# Editing a minibinder against a Methylobacterium DUF6894 protein

The target was a DUF6894 domain-containing protein from Methylobacterium.

Target sequence: MPRFFGHMHTPAGIEVDRTGLEFPSFEAAYLAICQCIMEIMSEADVRKILPERCWFEITDAAGRCLMKVPFAEAVEQALRALRDAARR

Starting binder sequence: GKKYKLKLQLVVREVNDRNEFVQNYILLDEDDNVVEEASESFYSPPDPPVDPDTYEVETSVLDVELD

Co-folded model of the target and the binder:
Amino acid sequence: MPRFFGHMHTPAGIEVDRTGLEFPSFEAAYLAICQCIMEIMSEADVRKILPERCWFEITDAAGRCLMKVPFAEAVEQALRALRDAARR
Amino acid sequence: GKKYKLKLQLVVREVNDRNEFVQNYILLDEDDNVVEEASESFYSPPDPPVDPDTYEVETSVLDVELD
């Protein structure tokens, strides 16, 4: 099962993920990253930090950047899923 | 617009011989009534790693404003 890494980029610097997690696909890793973003944004000490100043960088085990996920994109993904479910 | 709470819940559970990752999306109104729900799921490969017996639940809630 492929392993993915999520490095968090903030104005204060980069929080490097040295552990990673295994997911059945990149899409699964992307959704897990969206969950992490939502958790960070929901924490008590997160206030008026601009979402466009923070993002996750998803890499493979070789360190290749597969995607950059801006924090605002996690909210858009969740709303898109809810909209799609309402149409079913 | 109107104010809501967006709740994301990630659940990992064992189904047969593999792990199922379930992402739940829940839209709540200001009184915490469920307005809409959605979920997406996917599975590990047929040969999952050793035996996770526990379900993991991770929940995040964020205030949002929608039309």

All structures and changes in binding described here came from computation, not from experiment.

## Candidate 1: p.Leu8His and p.Phe42Asn

In the binder's first strand, Leu8 lay against the target's Gln35 and Met38, with a backbone hydrogen bond to Gln35. Phe42, in the third strand, covered target Ala28 and Leu31. Replacing both was predicted to diminish binding. No reliable complex emerged, perhaps because polar side chains suited these largely nonpolar patches poorly.

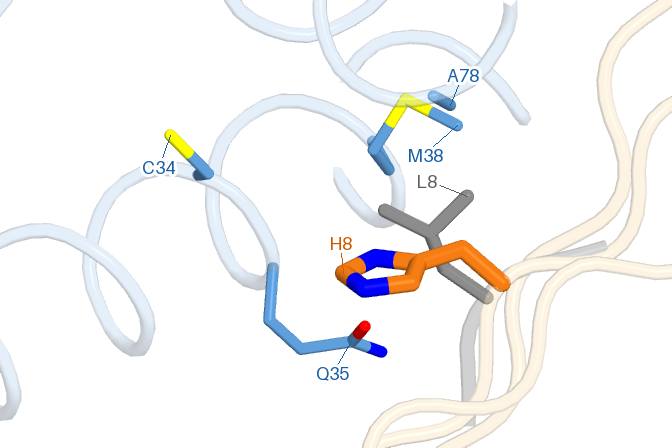
Binder edit p.Leu8His near target Cys34, Gln35, Met38 and Ala78, with the old side chain gray, the new one orange and target residues blue. Each close-up shows one of several predicted models, with close polar atoms joined by dashes; the text goes by what most predictions agree on, which may be fewer bonds.

## Candidate 2: p.Leu27Tyr

Binder Leu27, in the second strand, only grazed target Leu82. Tyrosine here was predicted to be very harmful, and the binder could not be placed with confidence. So light a contact did not explain so large a loss.

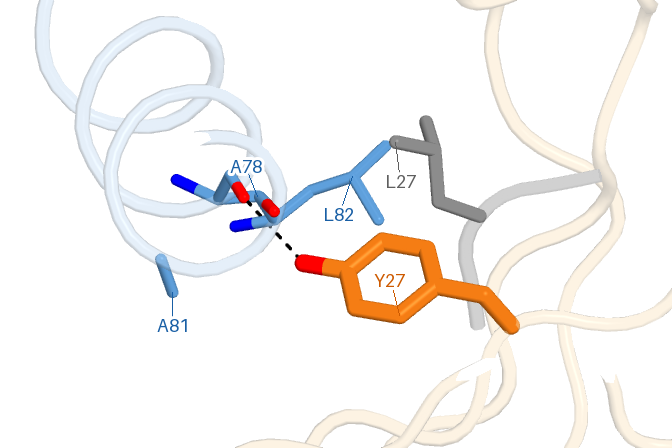
Binder edit p.Leu27Tyr near target Ala78, Ala81 and Leu82.

## Candidate 3: p.Phe42Tyr

This edit added a hydroxyl to the binder ring resting on target Ala28 and Leu31. It was predicted to be harmless, with no gain to carry forward. Tyr42 met Pro24 and Ala28 instead, and hydrogen bonds from binder Leu8 and Tyr25 disappeared. The two rings appeared to be about equally acceptable.

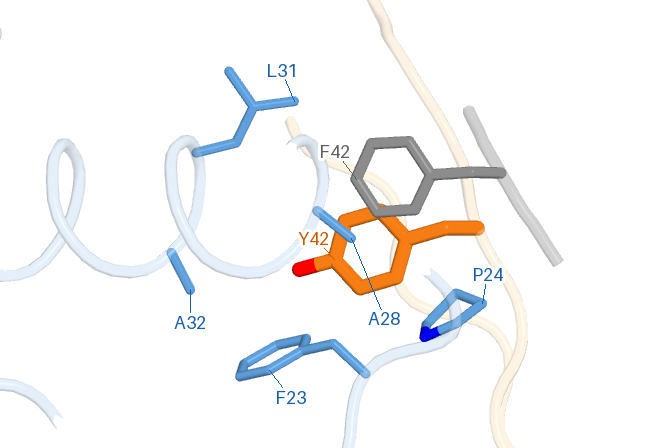
Binder edit p.Phe42Tyr with target Phe23, Pro24, Ala28, Leu31 and Ala32.

## Candidate 4: p.Leu8Asp and p.Tyr25Leu

Binder Leu8 sat against target Gln35 and Met38, while second-strand Tyr25 hydrogen-bonded to Gln77 and covered Ala78, Ala81 and Leu82. Together the edits were predicted to diminish binding sharply, and no dependable pose remained. Burying a carboxylate beside Met38 would probably be costly, though the loss of the tyrosine was not tested separately.

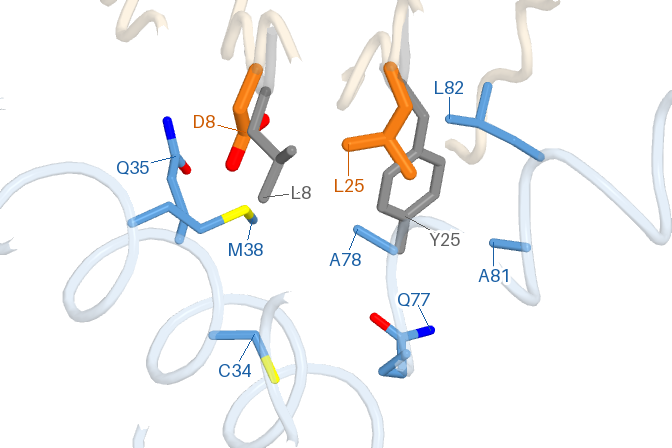
Binder edits p.Tyr25Leu and p.Leu8Asp among target Cys34, Gln35, Met38, Gln77, Ala78, Ala81 and Leu82.

## Candidate 5: p.Glu36Lys and p.Ser60Glu

The binder's third-strand Glu36 leaned on target Leu82 and Ala86. Fourth-strand Ser60 touched Met38 and Glu39, hydrogen-bonding to Gln35 and the Glu39 backbone. The pair was predicted to be harmful and left the binding mode uncertain. Glu60 may have been crowded or repelled by target Glu39, although the charge reversal at 36 could also have mattered.

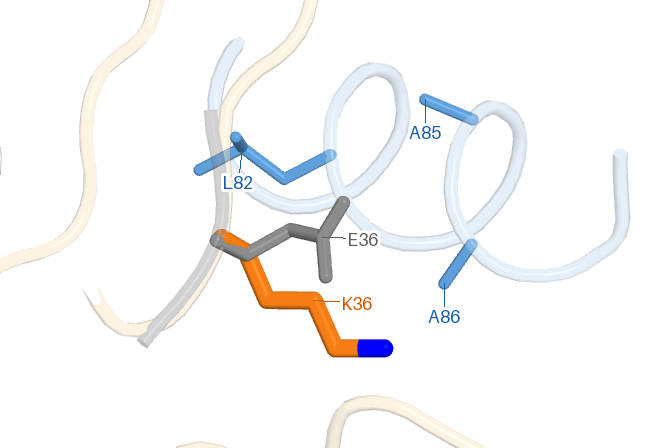
Binder edit p.Glu36Lys beside target Leu82, Ala85 and Ala86.

## Candidate 6: p.Phe42Ala

Here the binder ring over target Ala28 and Leu31 was cut back to a methyl group. The edit was predicted to boost binding, and this candidate became the running best. Ala42 touched Glu27 and Ala28. Elsewhere, binder Glu36 reached Ala85 and binder Glu40 hydrogen-bonded to Gln77, while binder Leu10 left Gln35. A smaller side chain may have let the sheet settle more comfortably against the helices.

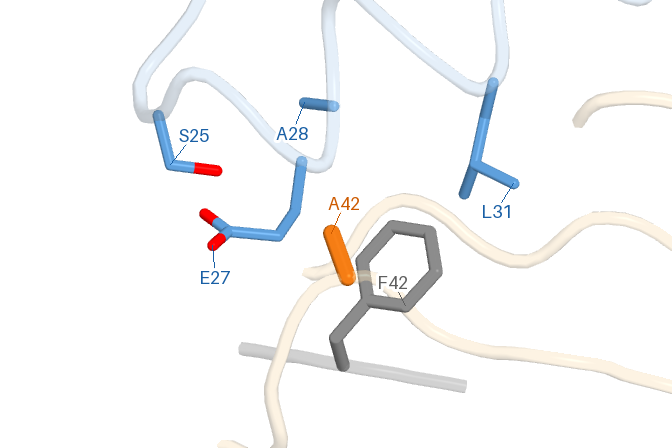
Binder edit p.Phe42Ala near target Ser25, Glu27, Ala28 and Leu31, with the old binder superimposed on the new pose.

## Candidate 7: p.Gln23Glu, p.Glu37Val and p.Leu62Trp

In the running best, second-strand Gln23 touched target Leu31 and hydrogen-bonded to its backbone. Glu37 brushed Leu82 and Ala85, and fourth-strand Leu62 lay on Met38, Met41 and Ser42. The combination was predicted to be severely harmful, yielding no credible complex. Glutamate lacks glutamine's hydrogen-bond donor, and tryptophan may have been too bulky, but no single cause could be identified.

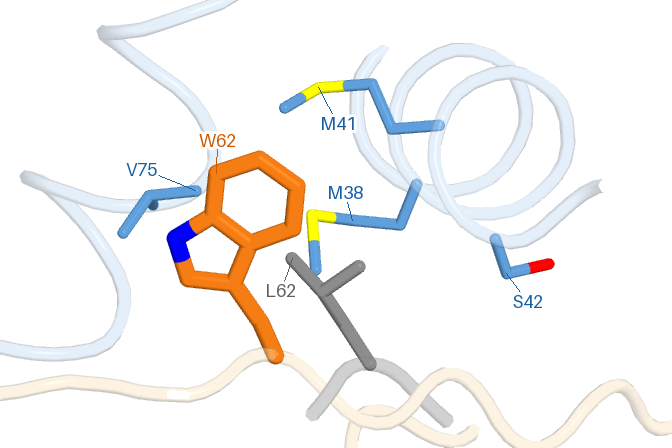
Binder edit p.Leu62Trp with target Met38, Met41, Ser42 and Val75.

## Candidate 8: p.Glu36Asp and p.Ala42Val

Binder Glu36 spanned target Leu82, Ala85 and Ala86, and binder Ala42 met Glu27 and Ala28. Changing both was predicted to diminish binding. The shorter Asp36 kept only Leu82, Val42 shifted to Ala28 and Leu31, and binder Leu10, Phe21 and Gln23 lost contacts along that same helix. Reduced reach at 36, added bulk at 42 or both may have been responsible.

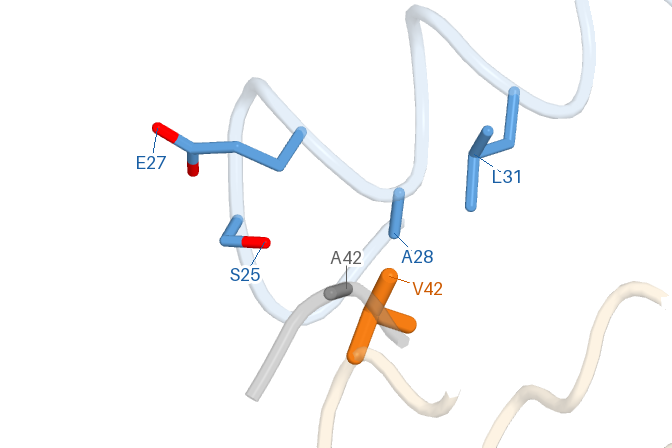
Binder edit p.Ala42Val beside target Ser25, Glu27, Ala28 and Leu31.

## Candidate 9: p.Gln23Tyr, p.Tyr25Phe and p.Ala38Val

Binder Gln23 engaged target Leu31, binder Tyr25 covered Ala78, Ala81 and Leu82, and third-strand Ala38 faced Ala81 and Leu82. The set was predicted to be neutral, so the running best stood. Tyr23 spread over Ala28, Leu31 and Ala32 and hydrogen-bonded to the Ala28 backbone. Phe25 traded Ala81 for Gln77, and Val38 added Ala85. Losses elsewhere, including binder Leu8's backbone bond to Gln35, may have offset the new packing.

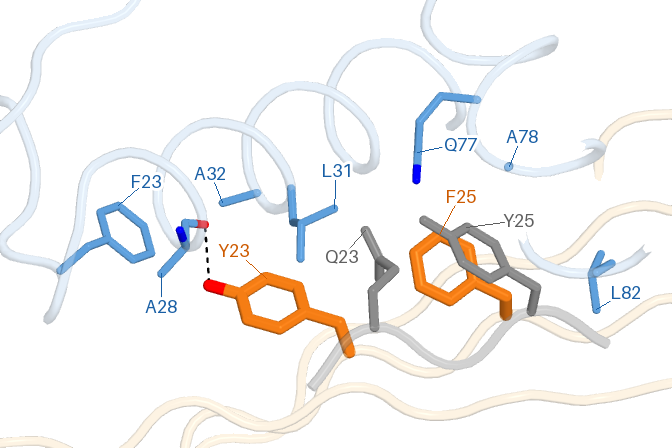
Binder edits p.Tyr25Phe and p.Gln23Tyr among target Phe23, Ala28, Leu31, Ala32, Gln77, Ala78 and Leu82.

## Candidate 10: p.Ala42Gln

A longer, polar side chain replaced the binder alanine next to target Glu27 and Ala28. This was predicted to be harmful. Gln42 kept both neighbors, but binder Glu36 lost Ala85 and binder Leu62 lost Ser42. The extra length may have nudged the whole sheet, consistent with a preference for a small residue here.

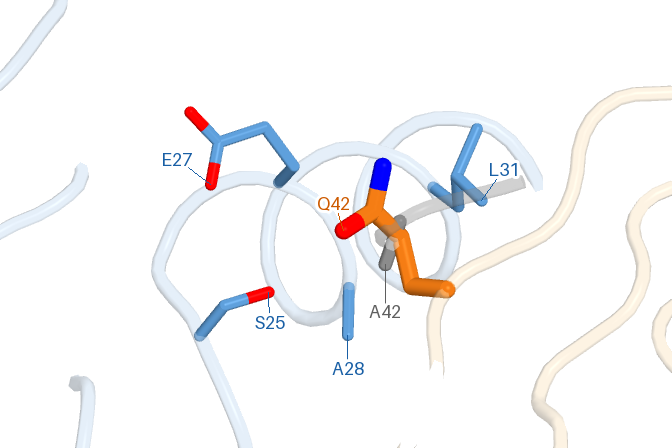
Binder edit p.Ala42Gln near target Ser25, Glu27, Ala28 and Leu31.

## Candidate 11: p.Leu10Gln, p.Glu40His and p.Ser60Asn

First-strand Leu10 rested on target Leu31 and Ala32, and binder Glu40 hydrogen-bonded to Gln77. Binder Ser60 bonded to Gln35 beside Met38 and Glu39. These edits were predicted to diminish binding greatly, with no trustworthy pose. Lost hydrophobic packing at 10 and crowding at 60 were plausible causes, inseparable from the change at 40.

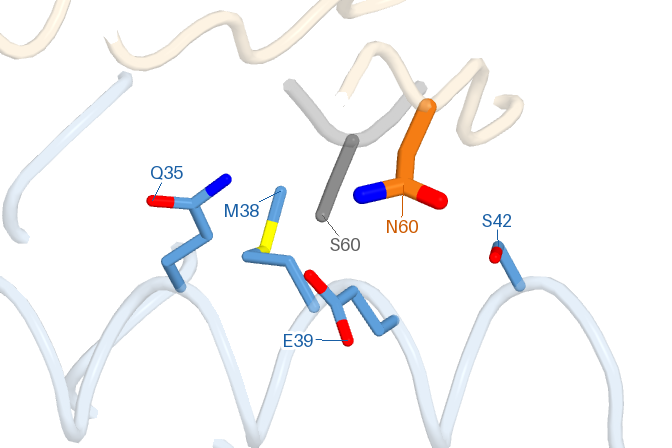
Binder edit p.Ser60Asn with target Gln35, Met38, Glu39 and Ser42.

## Candidate 12: p.Val61Thr

Binder Val61, in the fourth strand, made only glancing contact with target Ser42. Threonine was predicted to be harmless and was not retained. It remained just as peripheral, although neighboring Leu62 lost Ser42. A similarly shaped side chain at the margin probably had little to disturb.

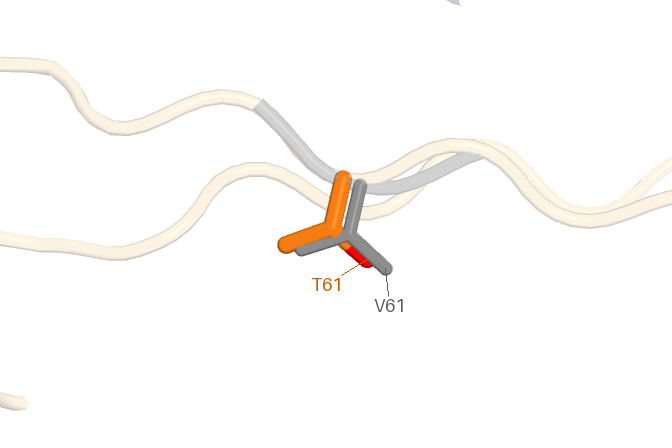
Binder edit p.Val61Thr, with no target residue near enough to be drawn.

## Candidate 13: p.Leu8Met and p.Tyr25Val

Binder Leu8 touched target Met38 and bonded through its backbone to Gln35, while binder Tyr25 lay across Ala78, Ala81 and Leu82. The pair was predicted to be helpful, and both edits entered the running best.

Met8 kept the bond and contacted Cys34, Gln35 and Met38, while Val25 held Ala78 and Leu82. Binder Leu6 gained Val75 and binder Leu10 formed a backbone bond to Gln35, although binder Gln23 and Glu40 lost their hydrogen bonds. Flexible methionine and compact valine may jointly have fitted the helices better.

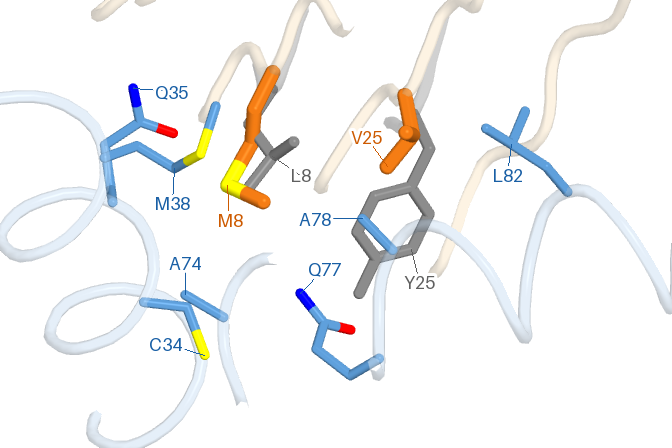
Binder edits p.Leu8Met and p.Tyr25Val among target Cys34, Gln35, Met38, Ala74, Gln77, Ala78 and Leu82.

## Candidate 14: p.Leu6Val and p.Ala38Arg

First-strand Leu6 nestled among target Met38, Val75 and Ala78, and binder Ala38 faced Ala81 and Leu82. This candidate was predicted to diminish binding steeply and gave no convincing complex. Valine may have underfilled its site, while arginine brought bulk and charge to a nonpolar surface.

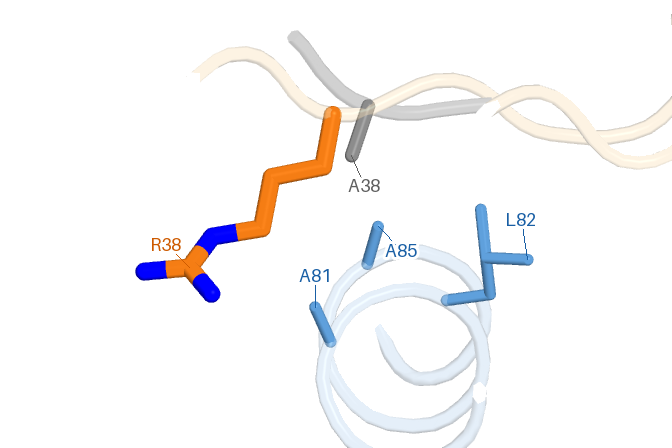
Binder edit p.Ala38Arg beside target Ala81, Leu82 and Ala85.

## Candidate 15: p.Glu36Asp and p.Ala38Arg

Binder Glu36 lay along target Leu82 and Ala86, near binder Ala38 on Ala81 and Leu82. The two edits were predicted to be highly harmful, and placement was again unreliable. Asp36 had allowed a defined pose in candidate 8, so suspicion fell on Arg38, though it was never tried alone.

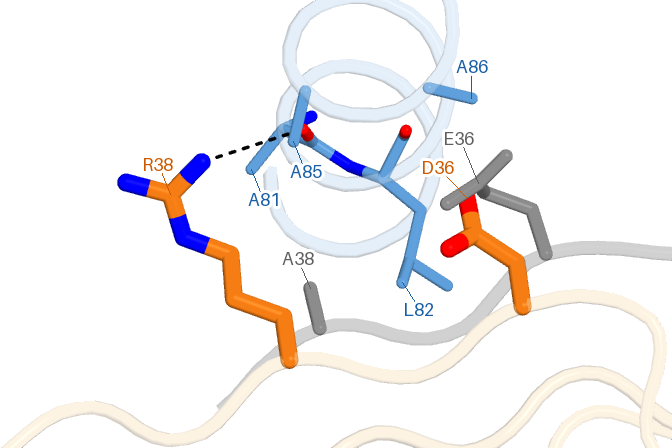
Binder edits p.Glu36Asp and p.Ala38Arg with target Ala81, Leu82, Ala85 and Ala86.

## Candidate 16: p.Glu58Leu

The binder's fourth-strand Glu58 touched target Gln35 and sat close to the likewise negative Glu39. Leucine was predicted to boost binding and was carried forward. Leu58 kept the Gln35 contact and made a backbone hydrogen bond to it, although binder Ser60 lost Glu39. Relief of charge repulsion was the likeliest explanation.

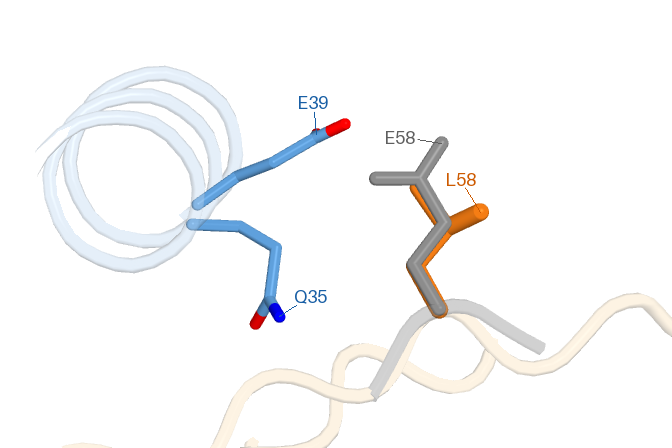
Binder edit p.Glu58Leu next to target Gln35 and Glu39.

## Candidate 17: p.Leu27His

Binder Leu27 still only skimmed target Leu82. With histidine there, binding was predicted to diminish drastically, and no firm pose was found. As with tyrosine, the contacts offered little explanation. A polar ring may have fitted poorly beside Leu82 or unsettled the binder itself.

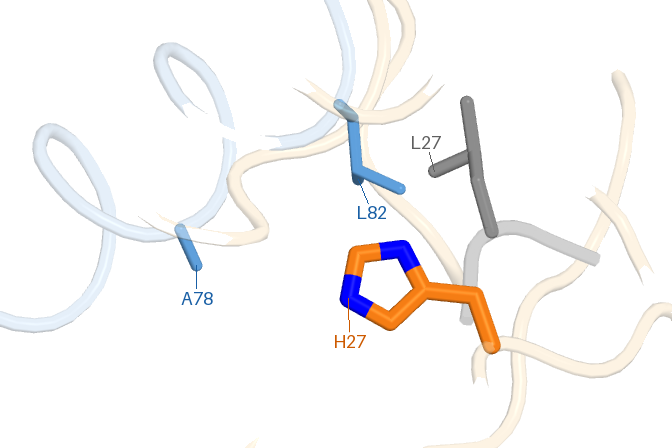
Binder edit p.Leu27His near target Ala78 and Leu82, with the variant superimposed on the earlier design's pose.

## Candidate 18: p.Gln9Thr, p.Asn24Ile and p.Ser60Ala

Binder Gln9 brushed target Gln35, binder Asn24 had no consistent target partner, and binder Ser60 hydrogen-bonded to Gln35 while touching Met38. The trio was predicted to boost binding substantially, and all three were kept.

Thr9 stayed marginal and Ile24 made no lasting contact, while Ala60 gave up the hydrogen bond and lay against Met38 and Glu39. In a binder loop, Tyr43 gained a backbone bond to target Ser25, Pro45 met Pro24 and Pro48 met Met1. Binder Met8 lost Cys34. Threonine and isoleucine favor strands and may have steadied the sheet, and alanine may have suited Met38, but their contributions were not separated.

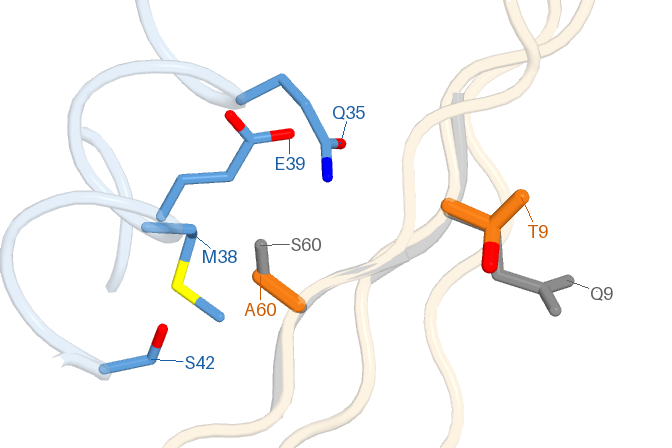
Binder edits p.Ser60Ala and p.Gln9Thr with target Gln35, Met38, Glu39 and Ser42.

## The final design

Candidate 18 was the best overall, with a confidently modelled interface and predicted binding far better than that of the starting design. It carried p.Leu8Met, p.Gln9Thr, p.Asn24Ile, p.Tyr25Val, p.Phe42Ala, p.Glu58Leu and p.Ser60Ala.

Final binder sequence: GKKYKLKMTLVVREVNDRNEFVQIVILLDEDDNVVEEASESAYSPPDPPVDPDTYEVLTAVLDVELD

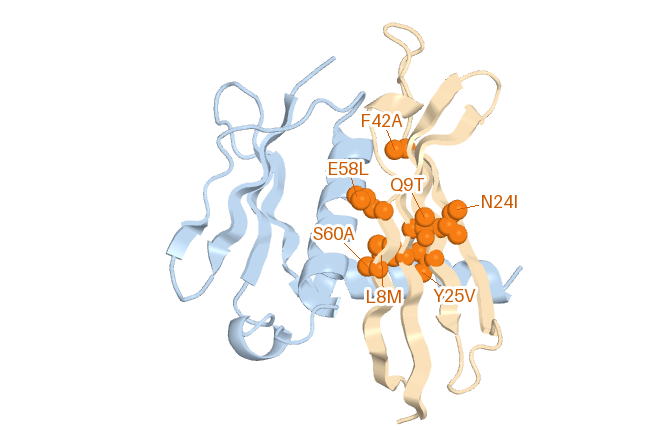
The whole final complex, with the target pale blue, the binder pale orange and side chains that differ from the start as orange spheres.

## What this target wants from a binder

The predictions favored a largely nonpolar sheet laid across the target's helices. Binder Leu6, Met8, Ala60 and Leu62 surrounded target Met38, and binder Leu10 covered Leu31 and Ala32. Target Gln35 took hydrogen bonds from the binder backbone at 8 and 58. Around target Leu82, the favored binder residues were aliphatic Val25 and Leu27, small Ala38 and long Glu36. Binder Phe21 and the loop following position 42 covered the region around target Pro24.

Single edits gave the clearest guidance: alanine at binder position 42, leucine rather than an acid at 58 near target Glu39, and no tyrosine or histidine at 27. Combined edits argued more tentatively for strand-favoring residues at 9 and 24, and against polar or charged side chains at 8 and 10, arginine at 38, and larger polar residues at 60.